The target is a protein of the polyketide cyclase / dehydrase and lipid transport family.

Target sequence: MWSVEVTGECSATPAQVFGVLAEPEKWSEWNKGVLRIEMHGPFRAGTTAVMVLPDSTRLPFRFGWVEAGKGFEDVTEVPDAGVVVRVRHALSPTERGTRITYRCEVDGPEPVAREVGALVTSDFADVIAALGLRAEQLGK

The binder is a helical minibinder of 89 residues, starting as: MPEYMKQVKSLFLGYVETKEEILAVLKKAVKILEENKKGNEPLVDKLIEKLKEGIEEIDAMKSDEEAQEKYREVKPEVFVLISKILDNQ

Structure prediction before any mutation:
Amino acid sequence: MWSVEVTGECSATPAQVFGVLAEPEKWSEWNKGVLRIEMHGPFRAGTTAVMVLPDSTRLPFRFGWVEAGKGFEDVTEVPDAGVVVRVRHALSPTERGTRITYRCEVDGPEPVAREVGALVTSDFADVIAALGLRAEQLGK
Amino acid sequence: MPEYMKQVKSLFLGYVETKEEILAVLKKAVKILEENKKGNEPLVDKLIEKLKEGIEEIDAMKSDEEAQEKYREVKPEVFVLISKILDNQ
Repeated sequence: MWSVEVTGECSATPAQVFGVLAEPEKWSEWNKGVLRIEMHGPFRAGTTAVMVLPDSTRLPFRFGWVEAGKGFEDVTEVPDAGVVVRVRHALSPTERGTRITYRCEVDGPEPVAREVGALVTSDFADVIAALGLRAEQLGK
Repeated sequence: MPEYMKQVKSLFLGYVETKEEILAVLKKAVKILEENKKGNEPLVDKLIEKLKEGIEEIDAMKSDEEAQEKYREVKPEVFVLISKILDNQ
């Protein structure tokens, strides 16, 4: 099991941040790592989707759990590499707003798990900052 | 990690189904590596050689299923070689 956790803070409330997350078809408006999200159902546990990256790479995934105001998990089985990637997106209140935590866990053999996880998490700090900024802007 | 290596890894994360799609990924990976390789980099040469061998083997296959079986052998090896390259800088 390989894992990395990255945190950031913003002044928006957890509900405001979750509101941004709850519209996956708009993720491309603030997340530079996403060209588009193709949803195969509502934003809830079990729904499958496809993430299309800027280079047109297609990553099928599913939502593991969704908890309004608190976060969600996405699960990606990396085809033919023998690893499963889970990313938890957790929101917790602070005195000044919200702490946003992205935790990635990769289950599978090393060094494949490490290399996949390093790629997946390489933009987490930037993505968390963009999420916070988007939530702050929409809450005005 | 160098930007071109992120591009190569990203290609191998993606979902592909057909022999033609698999060959396109492998060929694109070779192109990126050859365009970005600096001089004497034996581990990068080894990765390129592995990918070219995979291209030849998969191109000779007659079905998507056979191509997918071979790709399942190639993909983990690509990540292993990338790990070695990055550990050596």

The target's site combines a helix (P111 to S122), strand residues (L53, T57 to P60, V78) and loop residues (D55, P79 to A81). Every structure and binding outcome here is computed rather than measured. Each design mutates the running best, initially the starting sequence.

## Design 1: K9I

Problem: In the binder's first helix, K9 touches target L119 and holds E115 through a salt bridge and a hydrogen bond to its backbone. Does K9I affect binding?

Solution: It seems to: predicted binding weakens sharply. Isoleucine only grazes L119, probably lacking the reach and charged tip needed to hold E115. K9 stays.

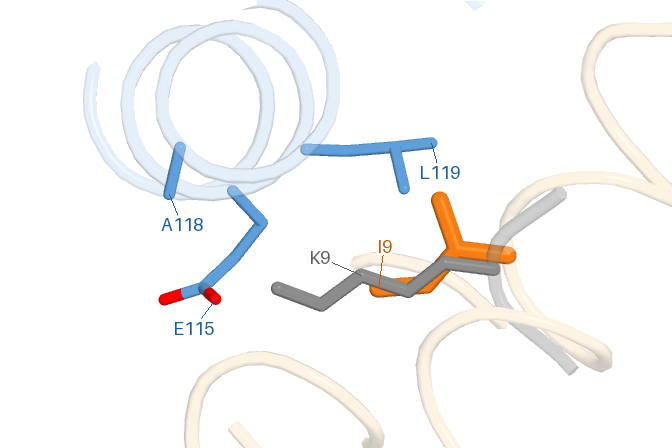
K9I beside target E115, A118 and L119, with the old side chain gray, the new one orange and target residues blue. Throughout, dashed lines are the polar contacts of just the one model drawn; some don't hold up in repeat predictions, and the text doesn't count them.

## Design 2: S83Q

Problem: S83, in the binder's fourth helix, touches target P111 and hydrogen-bonds to R114 and E115. Does S83Q make the binder stick better?

Solution: No, predicted binding is much worse. No reliable pose emerges, perhaps because glutamine is too long to sit so near the target helix.

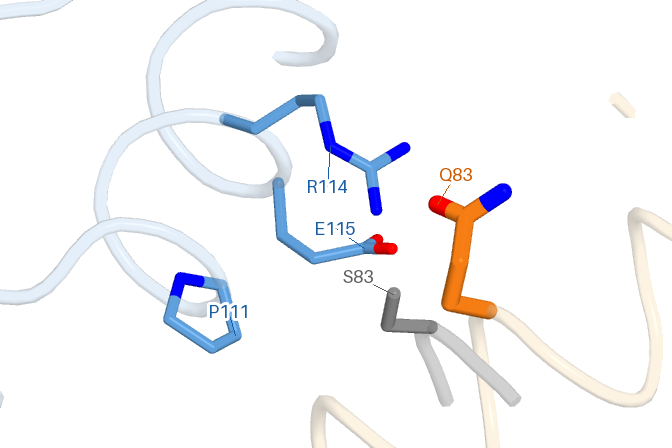
S83Q with target P111, R114 and E115.

## Design 3: Y15W

Problem: Binder loop residue Y15 rests on target P60 and P79, its backbone hydrogen-bonded to that of R58. Is Y15W likely to strengthen binding?

Solution: No, it is predicted to weaken it greatly. The binder's placement becomes uncertain, and the larger ring may fit poorly against the prolines.

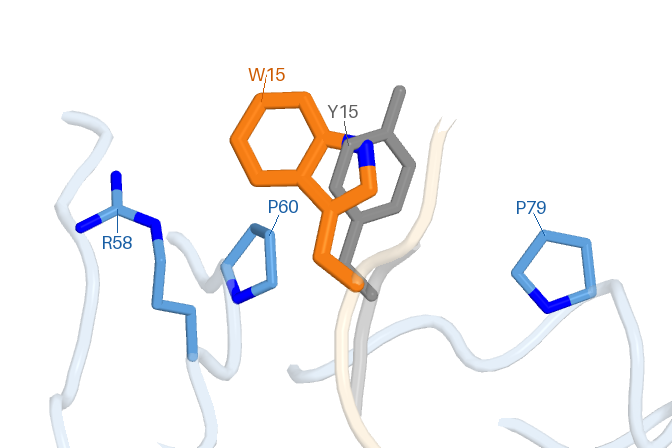
Y15W with target R58, P60 and P79.

## Design 4: G14A

Problem: In the same binder loop, G14 brushes target T57, R58, L59 and P79. Does G14A change binding?

Solution: Apparently so: modelled binding falls steeply, with no dependable pose. The loop may need glycine's small size or unusual backbone angles to lie along the target strand.

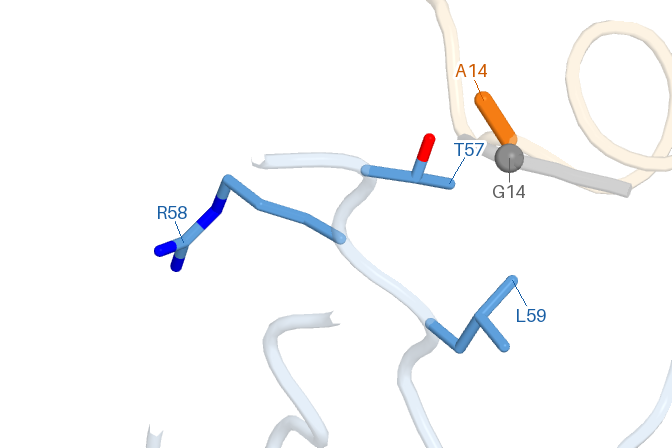
G14A with target T57, R58 and L59.

## Design 5: L86H

Problem: L86, in the binder's fourth helix, scarcely reaches target E115. Does L86H give a better grip?

Solution: Yes, predicted binding improves greatly, and L86H is carried forward. Histidine lies against E115 and hydrogen-bonds to it, plausibly suiting a carboxylate better than leucine does. Binder I82 also meets E115, while binder S83 trades its hydrogen bond to E115 for a backbone one with target R114.

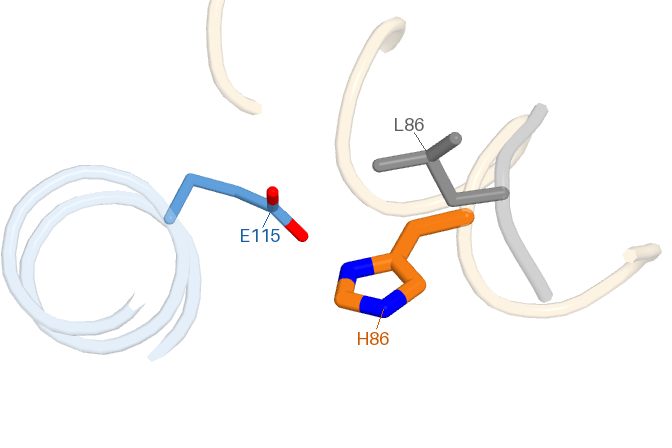
L86H with target E115.

## Design 6: F12R

Problem: F12, in the binder's first helix, lightly touches target V78. Is F12R likely to tighten binding?

Solution: No, much weaker binding is predicted. Arginine contacts target A81 and L119 and forms a salt bridge with E115, but the pose shifts and binder K9 loses both its bonds to E115. The new charge may compete with K9 for that partner.

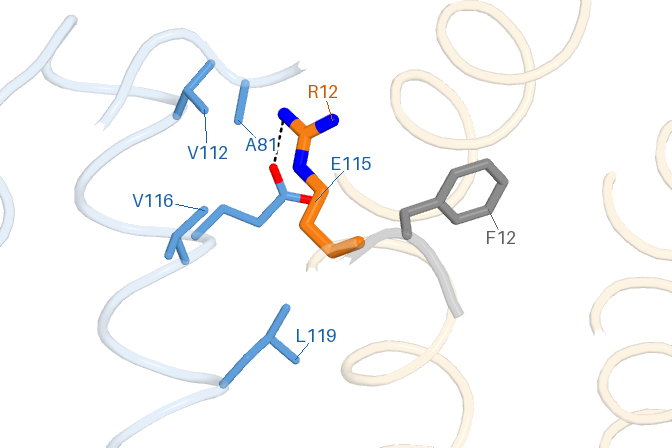
F12R with target A81, E115 and L119.

## Design 7: L13F

Problem: The binder's next residue, L13, sits against target V116 and L119. Does L13F affect binding?

Solution: It seems to: computed binding drops sharply. The binder cannot be placed with confidence, suggesting that this hydrophobic patch lacks room for an aromatic ring.

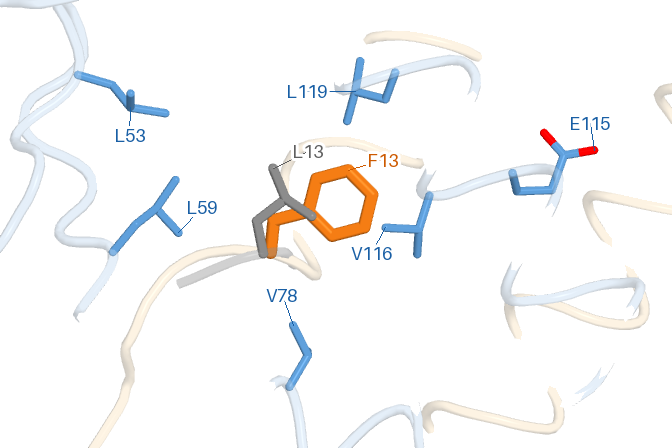
L13F with target L59, V78, V116 and L119.

## Design 8: S10I

Problem: S10, in the binder's first helix, hydrogen-bonds to target D55. Does S10I help the binder stick?

Solution: Yes, predicted binding improves, and S10I joins L86H in the running best. Isoleucine gives up the hydrogen bond and nestles against target T57 and L119, surroundings that may prefer a nonpolar group to a hydroxyl.

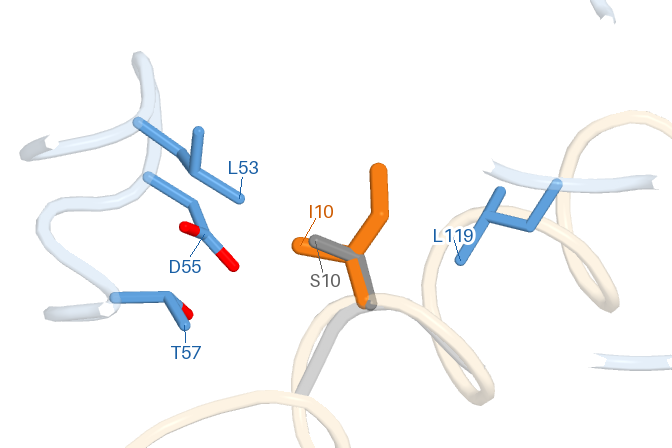
S10I with target L53, D55, T57 and L119.

## Design 9: K75L

Problem: K75, in the binder's fourth helix, lies along target P79, D80 and A81, hydrogen-bonding to the P79 backbone. Is K75L likely to strengthen binding?

Solution: Yes, stronger binding is predicted, and K75L is kept. Leucine contacts only D80, but binder Q68 and Y71 now engage D80 too, and binder R72 meets P79. This broader fit may outweigh some packing lost at binder K9 and Y15.

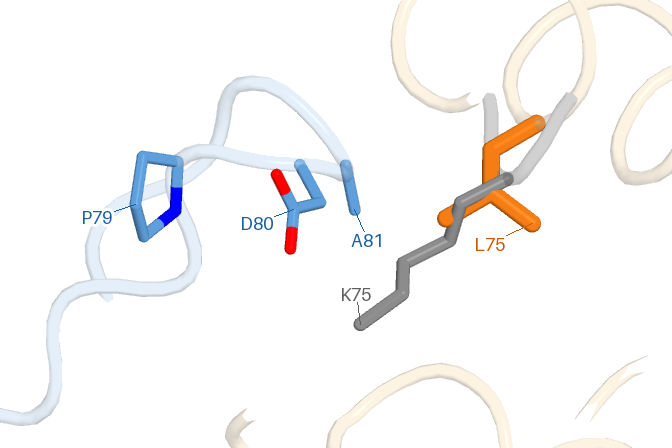
K75L with target P79, D80 and A81.

## Design 10: D87N

Problem: D87, late in the binder's fourth helix, forms a salt bridge with target R114. Does D87N alter binding?

Solution: It doesn't appear to: predicted binding is similar, so D87 stays. Asparagine only grazes R114, and a hydrogen bond that binder H86 now makes to R114 disappears. These links may be too exposed to water to add much.

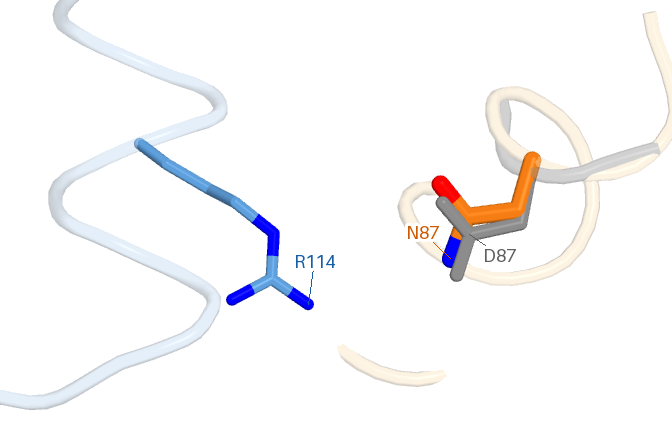
D87N with target R114.

## Design 11: S83P

Problem: In the running best, binder S83 touches target P111 and E115 and hydrogen-bonds to R114. Does S83P improve the hold?

Solution: No, modelled binding is far worse. Proline keeps only the E115 contact, and binder F79 and V80 lose packing against the target helix. Proline has no hydroxyl and probably distorts the binder's helix.

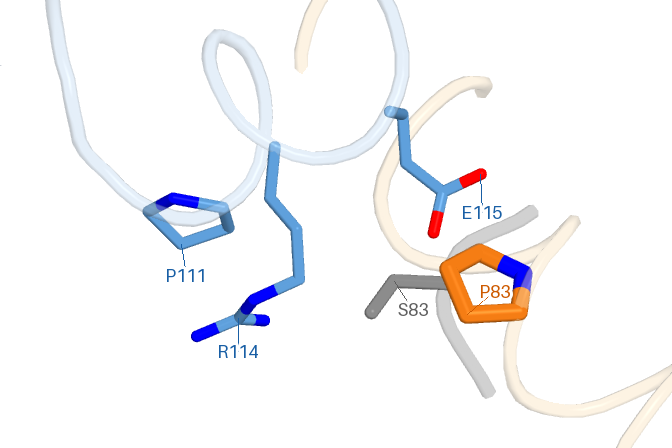
S83P with target P111, R114 and E115.

## Design 12: D87S

Problem: Binder D87 pairs its charge with target R114. Is D87S likely to strengthen binding?

Solution: No, the prediction is neutral, leaving the running best unchanged. Serine makes no lasting target contact, and binder H86 again loses its bond to R114, suggesting that neither link is essential.

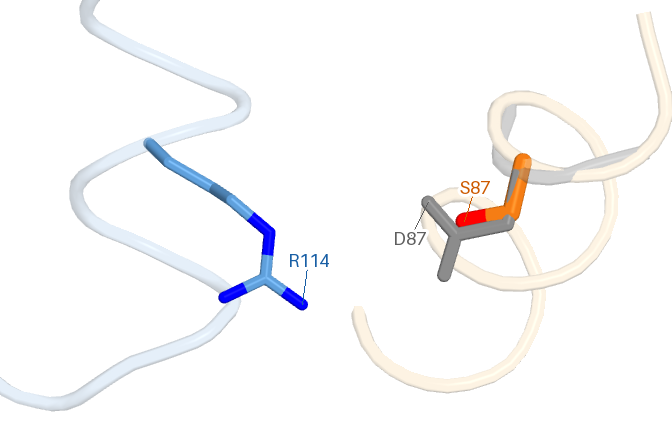
D87S with target R114.

## Design 13: L75F

Problem: Binder L75 leans on target D80. Does L75F affect binding?

Solution: Seemingly not: computed binding is about level, and L75 stays. Phenylalanine reaches both D80 and A81, but other contacts lapse, including binder R72 with target P79 and binder F79 with target V116. Gains and losses may cancel.

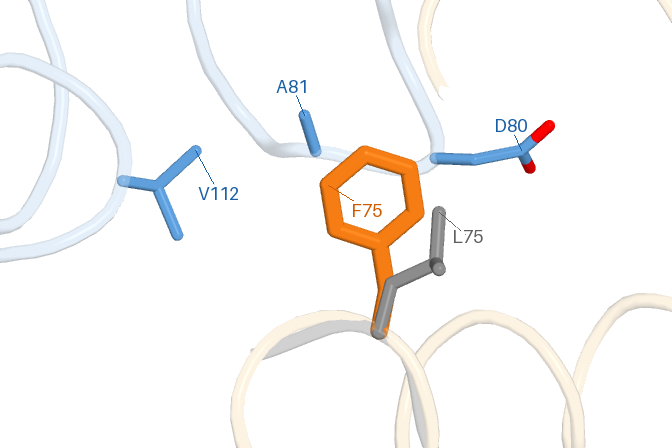
L75F with target D80, A81 and V112.

## Design 14: D87A

Problem: D87A puts a methyl group where the binder has a salt bridge to target R114. Does the binder stick better?

Solution: No, predicted binding stays roughly where it was, and D87 remains. Alanine has no stable target contact, and binder H86 lets go of R114. Even polarity seems optional here.

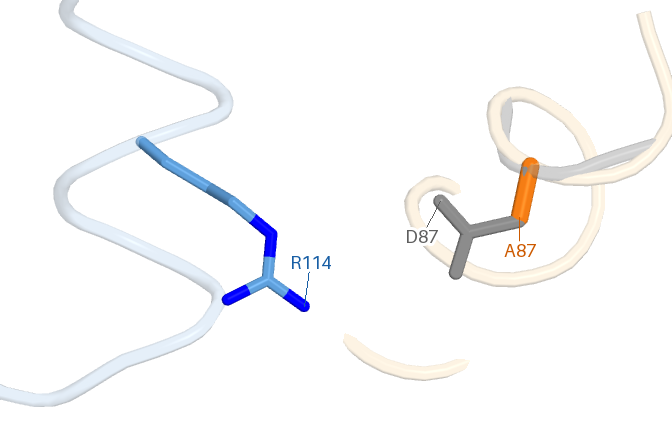
D87A with target R114.

## Design 15: M1F

Problem: M1, in the loop that begins the binder, skims target E115. Is M1F likely to tighten binding?

Solution: No, it is predicted to be neutral and is not kept. Phenylalanine also just skims E115, probably too peripheral to matter. Binder K9 gains packing against E115, while binder H86 loses its bond to target R114.

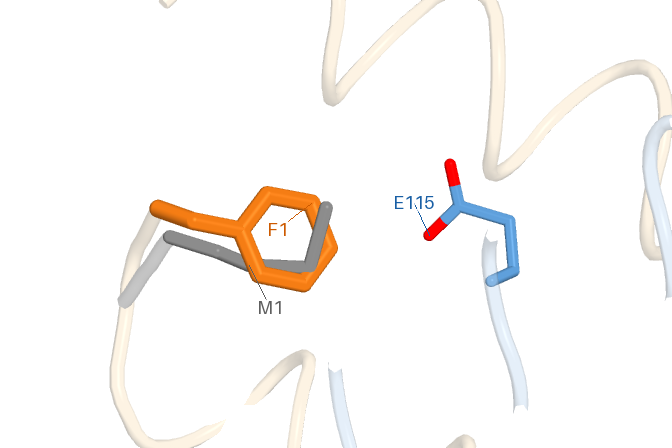
M1F with target E115.

## Design 16: L13I

Problem: Binder L13 contacts target V116 and L119. Does L13I change binding?

Solution: It doesn't appear to: modelled binding holds steady, and L13 stays. Isoleucine keeps both contacts and adds target L59 and V78, while binder H86 loses its bond to target R114. Being leucine's size, it probably fits where phenylalanine cannot.

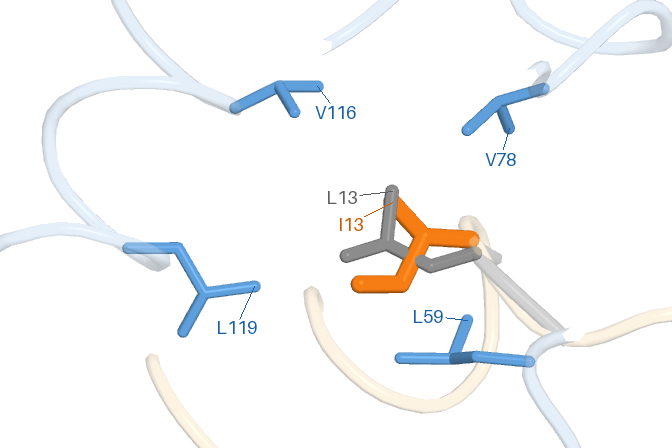
L13I with target L59, V78, V116 and L119.

## Design 17: R72K

Problem: R72, in the binder's fourth helix, touches target P79 and forms a salt bridge with D80. Does R72K improve the grip?

Solution: No, predicted binding is much the same, so R72 stays. Lysine rests against D80 without the bridge, and a positive charge nearby may suffice.

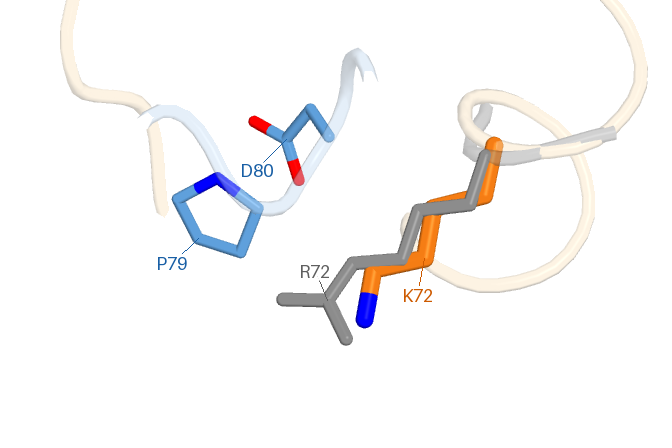
R72K with target P79 and D80.

## Design 18: A60G

Problem: A60, in the binder's third helix, has no persistent target contact. Is A60G likely to strengthen binding?

Solution: No, the expected effect is neutral, and A60 stays. Glycine makes no steady contact either, and any loosening of this helix apparently spares the interface.

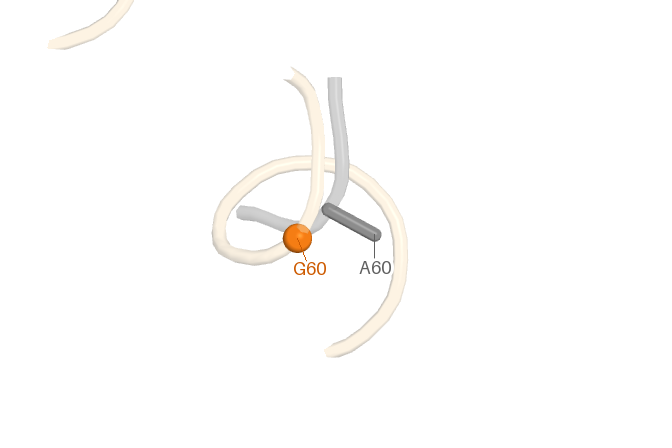
A60G, with no target residue close enough to be drawn.

## Design 19: I10A

Problem: Binder I10 sits against target T57 and L119. Does I10A affect binding?

Solution: Apparently not: predicted binding is about equal, and I10 stays. Alanine only brushes target L53, T57 and L119, so the earlier gain may owe more to removing serine's hydroxyl than to adding bulk.

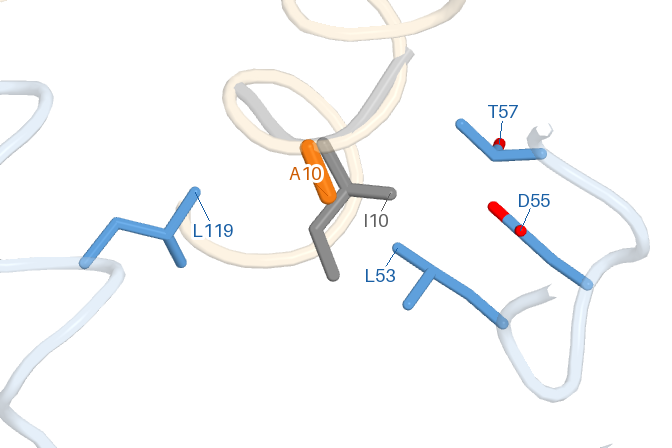
I10A with target L53, D55, T57 and L119.

## What the predictions favor

The best design carries S10I+K75L+L86H and is predicted to bind far better than the start, with a confidently modelled interface.

Its sequence: MPEYMKQVKILFLGYVETKEEILAVLKKAVKILEENKKGNEPLVDKLIEKLKEGIEEIDAMKSDEEAQEKYREVLPEVFVLISKIHDNQ

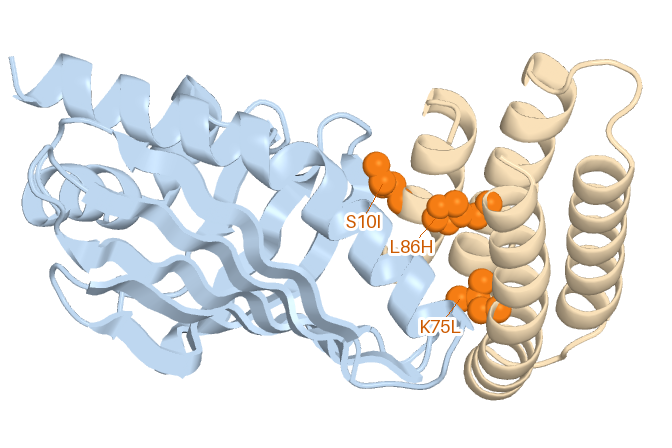
The final complex, with the target pale blue, the binder pale orange and the side chains of S10I+K75L+L86H as orange spheres.

At the target helix, the predictions favor polar partners for E115 and R114: lysine at binder position 9, a small serine at 83 and histidine at 86. The hydrophobic surface around target V116 and L119 suits leucine or isoleucine at binder position 13 and a nonpolar residue, isoleucine or alanine, at 10. Binder F79 and V80 also cover the target helix, though neither is varied here.

Along the target strand, the predictions favor keeping binder G14 and Y15. By the target's D80 loop, they prefer leucine or phenylalanine to lysine at binder position 75. The salt bridges from binder positions 72 and 87 each appear dispensable.

The binder changes to avoid, by these predictions, are extra bulk at 13, 14, 15 or 83, proline at 83, isoleucine at 9 and arginine at 12.